Engineer: The target is the RusA family crossover junction endodeoxyribonuclease from Kurthia, possibly just one domain of it.
Target sequence: MNEITFTIDGPVQAQQRPRFSRQNGHVRTYDAKESRTYKAHVTRTASRYAPEQLIDSAIELHVVIYRPLTSDIKRSKIQTTKALSGERKPIKKPDIENLVKGIMDGCTGVLWVDDSLVTKLVAEKVFGEEERAEITIKY
Starting binder, a 66-residue minibinder: QEPEYELVAAERKRLDGVEYVILSLEGDGDDEQVVYVAVEDAEDVELVREALSPRERAVFDAALAQ

Backbone model:
């Protein structure tokens, strides 16, 4: 049993960048170049922990995603305590599955051969004082 | 249909040696998204900037100047 553990600093971007649209007053952004995107940030981080050969066996993946405290939480000592202890959970979008896919997209081809190798996924979305993702890979 | 978002905030941040402007986007209801834009990628910065409204562009430009 091998294990890799690392942290991806910064807020997690969900898979695929949202598009902005000017219809009805909204603005959309089209796809950007890959070299300096969030995906590239994940790839650079993960590459520091890459095994000598890409993992091509079954993977157990654990992801903890830390969401920012909201203004209403920060204005209350009680609510801040509840959020940091895990009693209060971040229940707004983005959906946890989209956040996890954003991270996995940056790891594919760097740590493992293909997403299909993940046979067990444990994911958590929690509040934290610093936005980040903590990744554990067992293979 | 794809969700539509407005830029509500932008923050300049250095992560692992790369300077980003991280855009905070808000859709209808509680829908929130973030987008990373690398400051040194001038082509990408300009393309994002062109997609923004004048009001949103001011928010983005202020973050670029941080």
């Amino acid at each position: 049993m091998n294990e890799i553990t690392f942290t991806i600093d910064g807020p997690v971007q969900a898979q695929q960048r949202p598009r902005f649209s000017r219809q009805n007053g909204h603005v959309r952004t089209y796809d950007a170049k890959e070299s300096r995107t969030y995906k590239a940030h994940v790839t650079r981080t993960a590459s520091r922990y890459a095994p000598e050969q890409l993992i091509d066996s079954a993977i157990e993946l654990h992801v903890v995603i830390y969401r920012p405290l909201t203004s209403d939480i920060k204005r209350s000592k009680i609510q801040t305590t509840k959020a940091l202890s895990g009693e209060r959970k971040p229940i707004k979008k983005p959906d946890i599955e989209n956040l996890v896919k954003g991270i996995m997209d940056g790891c594919t081809g760097v740590l493992w051969v293909d997403d299909s190798l993940v046979t067990k996924l444990v994911a958590e979305k929690v509040f934290g004082e610093e936005e980040r993702a903590e990744i554990t890979i067992k293979y | 249909q794809e969700p539509e978002y407005e830029l509500v905030a932008a923050e300049r941040k250095r992560l692992d040696g790369v300077e980003y402007v991280i855009l905070s986007l808000e859709g209808d209801g509680d829908d929130e998204q973030v987008v990373y834009v690398a400051v040194e990628d001038a082509e990408d910065v300009e393309l994002v900037r062109e997609a923004l409204s004048p009001r949103e562009r001011a928010v983005f430009d202020a973050a670029l100047a941080q």
The interfaces here are computer models, and the effects on binding are predictions scored from those models, not measurements. The first step is glutamate 50 to alanine. What does the binder's Glu50 do beforehand?

Analyst: Glu50 sits on the binder's first helix and makes only light contact with the target's Arg22. With alanine there, the binder is less likely to bind, by the model. Ala50 still grazes Arg22, and the neighboring Ala51 gains contact with the target's Ser21. The likely cost is the negative charge that glutamate holds near a positive arginine.

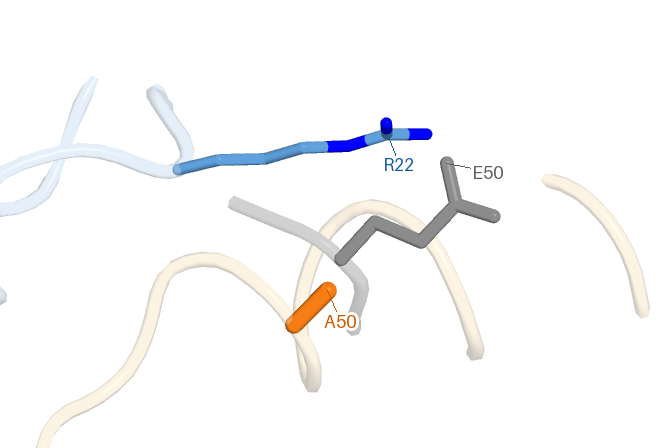
Glutamate 50 to alanine, with the old side chain in gray, the new one in orange and the target's Arg22 in blue. The close-ups each come from a single predicted structure, whose polar contacts are dashed; some don't hold up in repeat predictions, and the text doesn't count them.

Engineer: Next, on the same parent sequence, isoleucine 22 to phenylalanine. What is Ile22 touching?

Analyst: It lies on the binder's second strand, against the target's Pro11. This substitution also leaves the design less likely to bind, by the model. Phe22 keeps the proline contact, and near the binder's start Glu2 now rests on the target's Arg19, while Glu4 hydrogen-bonds to Ser21 and touches Val27. Those gains don't explain the drop. Phenylalanine is bulkier than isoleucine, and perhaps the extra size fits poorly.

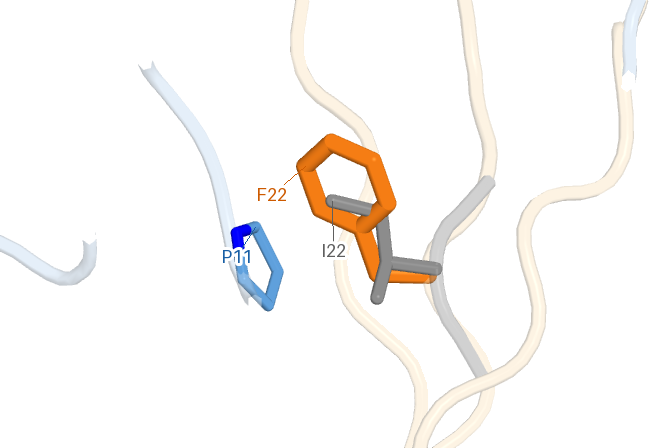
Isoleucine 22 to phenylalanine, shown beside the target's Pro11.

Engineer: The parent sequence is still the starting one, then. Now leucine 15 to asparagine.

Analyst: Leu15 is on the binder's first strand, packed against the target's Asp9 and His41. With asparagine in its place, the binder is far less likely to bind, by the model. The interface is no longer predicted with confidence, so there are no new contacts to read. Asparagine is close to leucine in size but polar, and losing a greasy side chain here may be part of the problem.

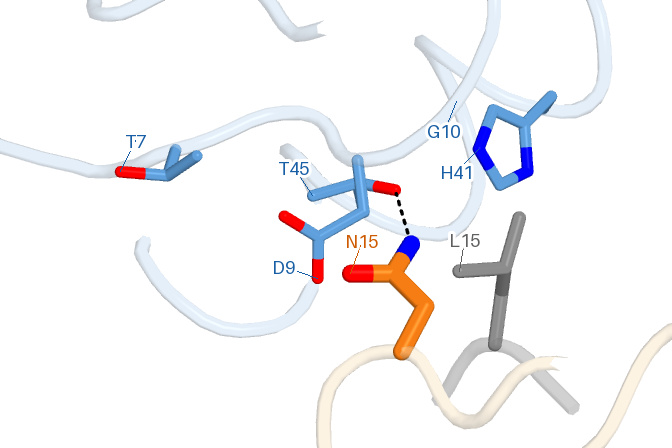
Leucine 15 to asparagine, with the target's Thr7, Asp9, Gly10, His41 and Thr45.

Engineer: The parent stays put. What about valine 34 to threonine?

Analyst: Val34 is on the binder's third strand and packs against the target's Pro11 and Gln13. The threonine version is less likely to bind, by the model. Thr34 holds on to Pro11 but loses Gln13. Elsewhere, the binder's Glu2 forms a salt bridge with the target's Arg19, which evidently doesn't make up the difference. Threonine is about valine's size but more polar, so the spot probably favors a purely greasy side chain.

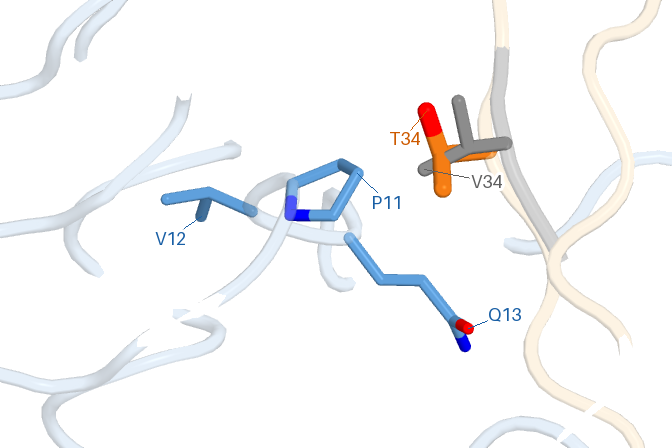
Valine 34 to threonine, with the target's Pro11, Val12 and Gln13.

Engineer: Back to position 15, still on the starting sequence: leucine 15 to isoleucine.

Analyst: The residue being replaced is the same one, set against the target's Asp9 and His41. Isoleucine makes the design far less likely to bind, by the model, and again no trustworthy interface comes out. Since isoleucine is as greasy as leucine, polarity can't be the whole story at this position. The two differ in where the side chain branches, so the site may be particular about shape.

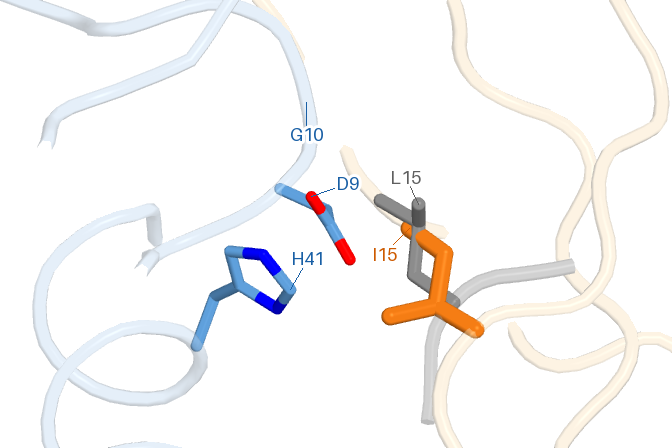
Leucine 15 to isoleucine, with the target's Asp9, Gly10 and His41.

Engineer: Two substitutions together now: glutamate 2 to methionine and serine 53 to phenylalanine.

Analyst: Both are in loops of the binder. Glu2 lightly touches the target's Arg19 and Arg28, while Ser53 has no lasting contact. The pair is far less likely to bind, by the model, and the binder's placement becomes uncertain. Methionine gives up a negative charge close to two arginines, which may hurt, but nothing here separates its effect from that of the phenylalanine.

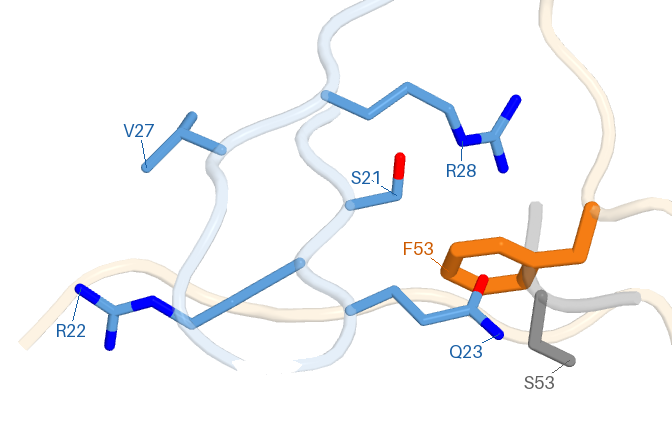
Serine 53 to phenylalanine, with the target's Ser21, Arg22, Gln23, Val27 and Arg28.

Engineer: So the parent sequence is unchanged. Next is leucine 47 to arginine.

Analyst: Leu47 is on the first helix and has no steady contact with the target. With arginine, the binder is more likely to bind, by the model, so this version becomes the parent sequence. Arg47 now lies against the target's Tyr30, and the binder's Glu2 picks up a salt bridge with Arg19. A plausible reason is reach: arginine is long enough to meet the tyrosine where leucine makes no lasting contact.

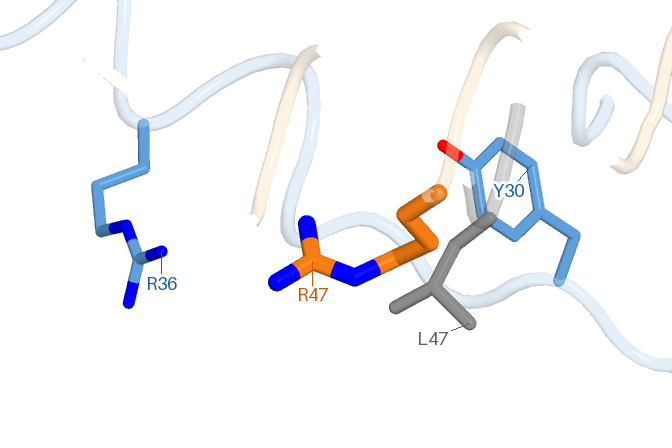
Leucine 47 to arginine, with the target's Tyr30 and Arg36.

Engineer: With Arg47 in the parent sequence, leucine 15 to isoleucine comes up again. Does the new background matter?

Analyst: Leu15 still packs on the target's Asp9 and His41 in this parent. The isoleucine version is once more far less likely to bind, by the model, with no reliable interface. Having Arg47 in place doesn't rescue it, which strengthens the inference that this site distinguishes between two greasy side chains of equal size.

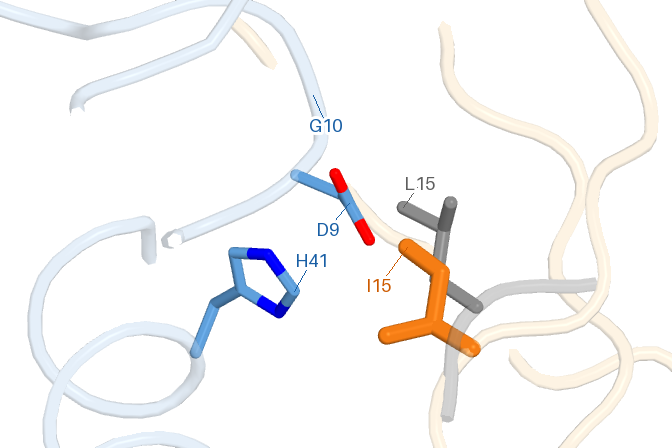
Leucine 15 to isoleucine in the Arg47 background, with the target's Asp9, Gly10 and His41.

Engineer: The Arg47 version remains the parent sequence. Next come glutamate 6 to arginine and valine 37 to leucine, made together.

Analyst: Glu6, on the first strand, has no steady contact. Val37, on the third, only brushes the target's Thr37. Together these substitutions leave the design less likely to bind, by the model. Arg6 reaches the target's His26, and Leu37 grazes Tyr30. The binder's Gln33 gains Pro18, and its Ala38 and Glu40 gain Arg36, but Tyr20 and Tyr36 both lose their contact with the target's Thr37. Those two losses may matter, though the contacts don't show which substitution is to blame.

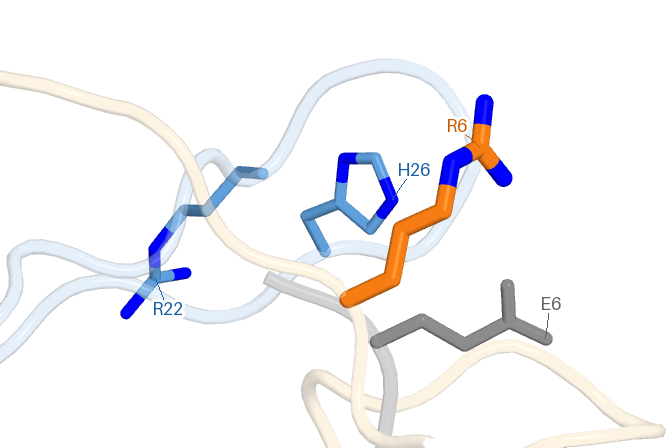
Glutamate 6 to arginine, with the target's Arg22 and His26.

Engineer: Another pair on the same parent: tyrosine 5 to glutamine and leucine 23 to methionine.

Analyst: Tyr5, on the first strand, packs against the target's Pro18. Leu23, on the second, has slight contact with Phe20. The double change is far less likely to bind, by the model, and the interface can't be placed with confidence. Swapping an aromatic ring for a polar chain beside a proline is the more obvious loss, but the methionine was never separated from it.

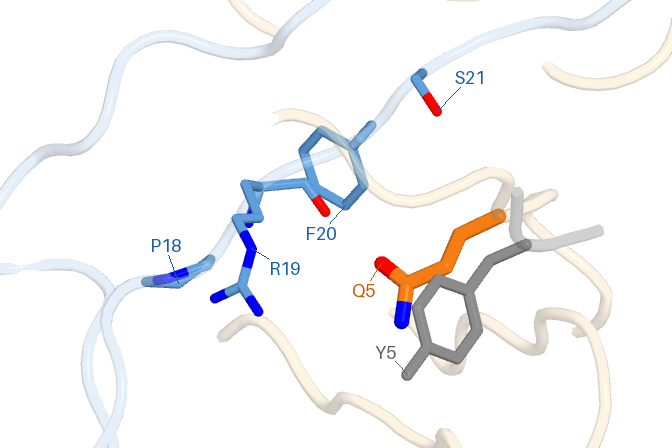
Tyrosine 5 to glutamine, with the target's Pro18, Arg19, Phe20 and Ser21.

Engineer: Now leucine 15 to serine, combined with serine 53 to tryptophan.

Analyst: Leu15 has its usual neighbors, the target's Asp9 and His41, and Ser53 still has no lasting contact. This pair is also far less likely to bind, by the model, without a dependable interface. Serine is small and polar, so it would leave much of leucine's space empty. That fits the earlier results at position 15, although the tryptophan may contribute.

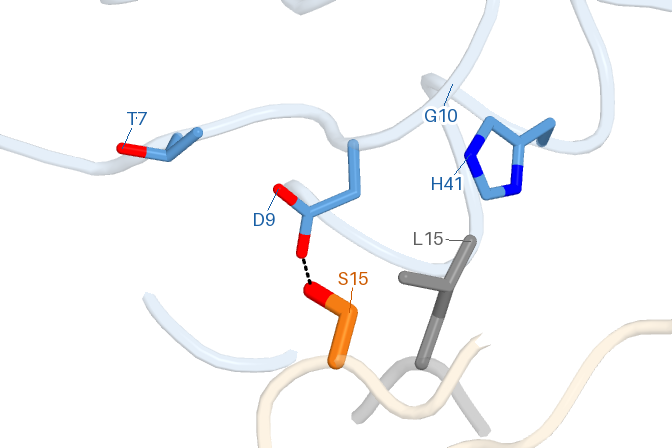
Leucine 15 to serine, with the target's Thr7, Asp9, Gly10 and His41.

Engineer: The parent is still the Arg47 version. This step changes that arginine: aspartate 16 to serine together with arginine 47 to lysine.

Analyst: Asp16 is in a loop of the binder and forms a salt bridge with the target's Arg48. Arg47 lies on Tyr30. With both replaced, the binder is far less likely to bind, by the model. Ser16 hydrogen-bonds to the target's Thr45 instead, and Lys47 has no steady contact. Tyr20 gains a hydrogen bond to His41, Leu23 gains Phe20 and Gln33 gains the target's Gln16, while the binder's Tyr5, Tyr20 and Asp30 lose Pro18, Thr37 and Lys92 respectively. Serine has no charge to offer Arg48, a likely part of the loss, but the lysine can't be ruled out.

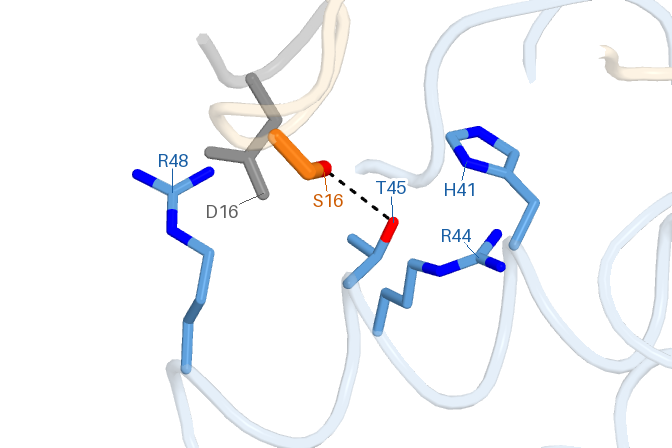
Aspartate 16 to serine, with the target's His41, Arg44, Thr45 and Arg48.

Engineer: Next, tyrosine 36 to histidine on the unchanged parent.

Analyst: Tyr36 is on the third strand and is busy. Its side chain hydrogen-bonds to the backbone of the target's Pro11 and packs on Pro11, Thr37 and Tyr38, while its own backbone hydrogen-bonds to Gln13. The histidine version is far less likely to bind, by the model, and no confident interface survives. Histidine is smaller and more polar, so it probably can't replace all that tyrosine does here.

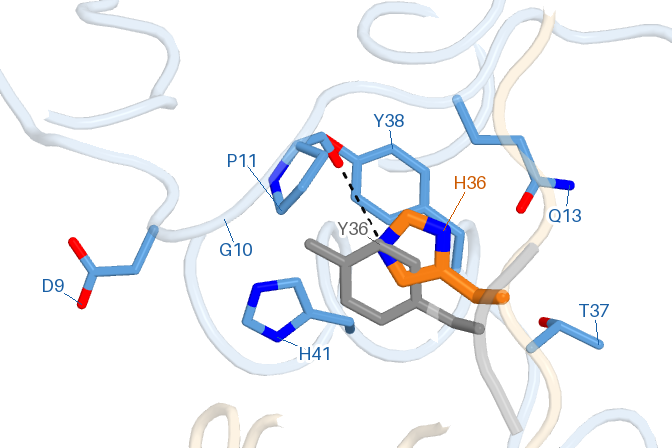
Tyrosine 36 to histidine, with the target's Asp9, Gly10, Pro11, Gln13, Thr37, Tyr38 and His41.

Engineer: Then glutamate 4 to valine. What does Glu4 contribute in the current parent?

Analyst: Little: it is in the loop near the binder's start, lightly touching the target's Ser21 and Arg22. With valine the design is more likely to bind, by the model, and the parent sequence now carries Val4 as well as Arg47. Val4 packs on Ser21 and Val27, and the binder's Gln33 gains a side-chain hydrogen bond to the backbone of the target's Ala14. A greasy residue meeting another at Val27 is the likely benefit, even at the price of a negative charge near Arg22.

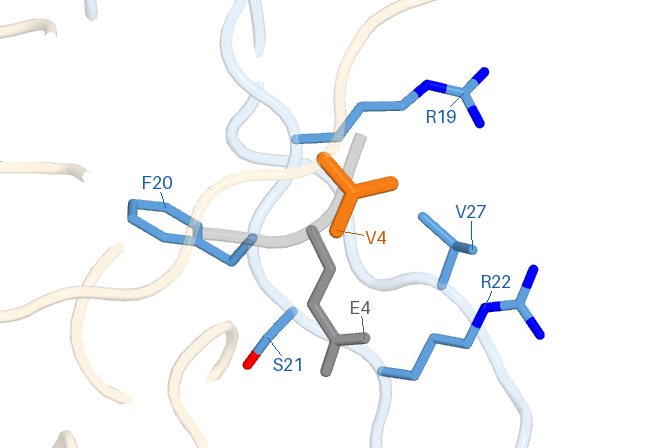
Glutamate 4 to valine, with the target's Arg19, Phe20, Ser21, Arg22 and Val27.

Engineer: On that parent, glutamine 33 to aspartate and valine 35 to isoleucine go in together.

Analyst: Both are on the third strand. Gln33 has the hydrogen bond to Ala14's backbone just mentioned, and Val35 packs on the target's Pro18 and Tyr30. The pair makes the binder more likely to bind, by the model, and both substitutions join the parent sequence. Asp33's side chain hydrogen-bonds to the backbone of Ala14 and also Gln15, and Ile35 adds Phe20 to its neighbors. Nearby, Val4 trades Val27 for Phe20, Tyr5 trades a hydrogen bond with the target's Gln16 for packing on Gln15, and Tyr36's backbone hydrogen bond moves from Gln13 to Thr37. Isoleucine's extra bulk plausibly helps among greasy neighbors, but the credit can't be divided.

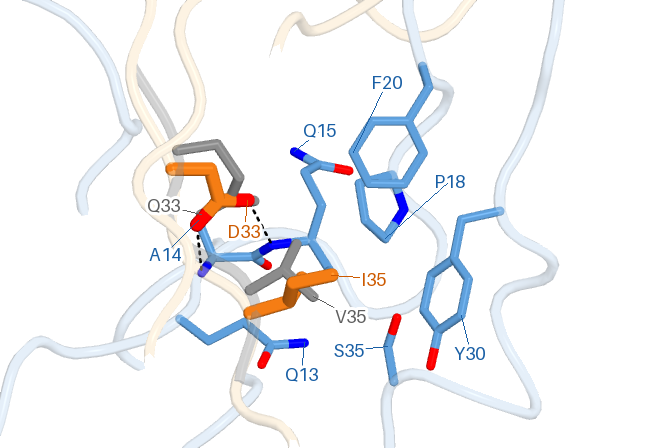
Glutamine 33 to aspartate and valine 35 to isoleucine, with the target's Gln13, Ala14, Gln15, Pro18, Phe20, Tyr30 and Ser35.

Engineer: Now glutamate 32 to aspartate with glutamate 56 to methionine.

Analyst: Glu32, on the third strand, forms a salt bridge with the target's Arg67. Glu56, on the second helix, barely meets Ser21. The combination is less likely to bind, by the model. Asp32 only skims Arg67, Lys93 and Pro94, Met56 touches Ser21 as lightly as before, and the binder's Ala51 loses Tyr30. Aspartate has the same charge but is shorter, which may be why the salt bridge goes. The methionine's share is unknown.

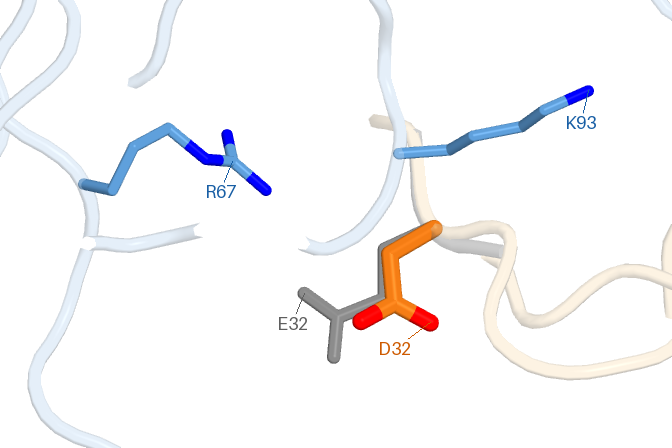
Glutamate 32 to aspartate, with the target's Arg67 and Lys93.

Engineer: One residue earlier on that strand: aspartate 31 to tyrosine, on the same parent.

Analyst: Asp31 packs against the target's Lys93. Tyrosine makes the design less likely to bind, by the model. Tyr31 still rests on Lys93, but the binder's Asp33 loses Gln15, and both Tyr36's backbone and Asp44 lose their hydrogen bonds to the target's Thr37. The simplest inference is that a negative charge beside the positive lysine is worth more than an aromatic ring.

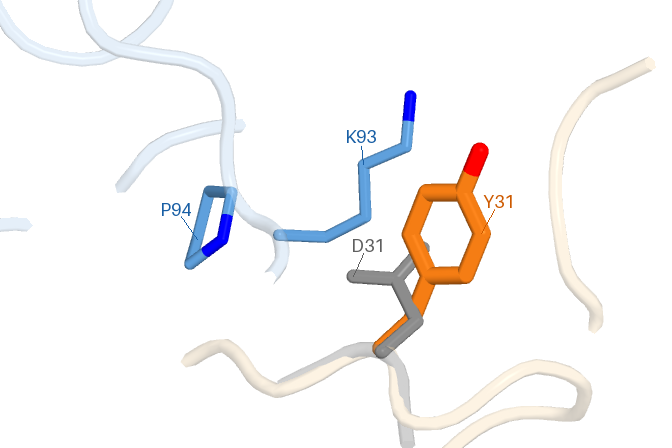
Aspartate 31 to tyrosine, with the target's Lys93 and Pro94.

Engineer: Next, glutamate 2 to proline, alone this time at position 2.

Analyst: In this parent, Glu2 has only faint contact with the target's Arg19. The proline version is less likely to bind, by the model. Pro2 brushes Gln15, Arg17 and Arg19, and Val4 regains Val27, so contacts alone don't account for the decline. Losing a negative charge among arginines is a reasonable guess, and it would also fit the earlier methionine result.

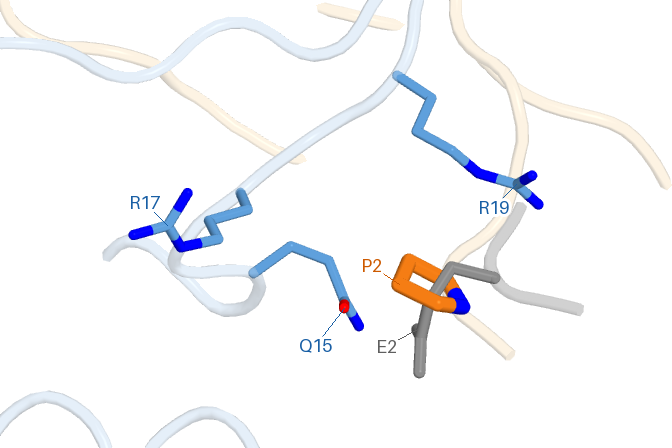
Glutamate 2 to proline, with the target's Gln15, Arg17 and Arg19.

Engineer: And glutamate 32 to aspartate by itself, without the methionine?

Analyst: Glu32 again starts with its salt bridge to the target's Arg67. On its own, the aspartate is less likely to bind, by the model. Asp32 is left with slight contact to Arg67, Lys93 and Pro94, Ala51 loses Tyr30, and Thr37 loses its hydrogen bonds from Tyr36's backbone and Asp44. So the shorter acid is enough to cause a decline without any change at position 56.

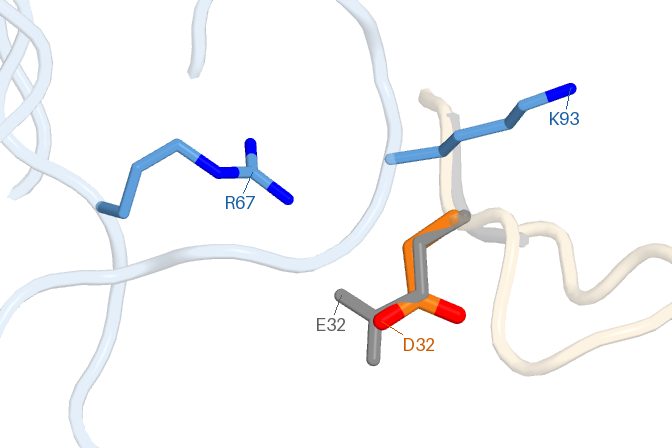
Glutamate 32 to aspartate as a single substitution, with the target's Arg67 and Lys93.

Engineer: Which sequence stands at the end, and what does it differ by?

Analyst: The best design is the parent carrying Val4, Asp33, Ile35 and Arg47. It is far more likely to bind than the starting sequence, by the model.
Final binder: QEPVYELVAAERKRLDGVEYVILSLEGDGDDEDVIYVAVEDAEDVERVREALSPRERAVFDAALAQ

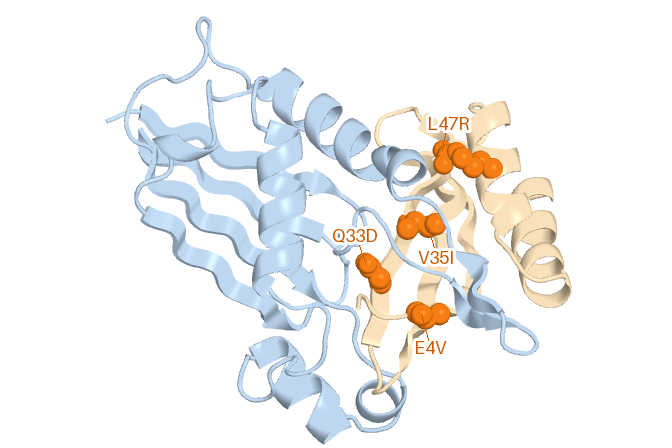
The whole final complex, with the target in pale blue, the binder in pale orange and the side chains that differ from the start as orange spheres.

Engineer: What does this target want from a binder, then?

Analyst: The predictions favor a greasy and aromatic core ringed by acids. Position 15 is the strictest: keep leucine, since asparagine and isoleucine each fail badly, as does serine in a pair. Keep Tyr36 against Pro11, Thr37 and Tyr38. Keep Ile22 and Val34 near Pro11, avoiding a bulkier ring at 22 or added polarity at 34. Tyr5 beside Pro18 looks important too, though it was only tested in a pair.

Around that core, the target shows many positive charges, and acids suit them: Glu32 for Arg67, where aspartate seems too short, Asp31 by Lys93, and probably Asp16 for Arg48, though serine there was tested only alongside another change. Glu2 and Glu50 touch little, yet replacing either comes with a decline. Acid isn't favored everywhere, because valine does better than glutamate at position 4, near Ser21 and Phe20.

At position 47, a long arginine that reaches Tyr30 is favored over leucine. Aspartate at 33 and isoleucine at 35 are favored as a pair, with their separate worth unknown. What to avoid, then, is reshaping the side chain at 15, putting polar residues into the greasy core, and giving up acids that face arginine or lysine.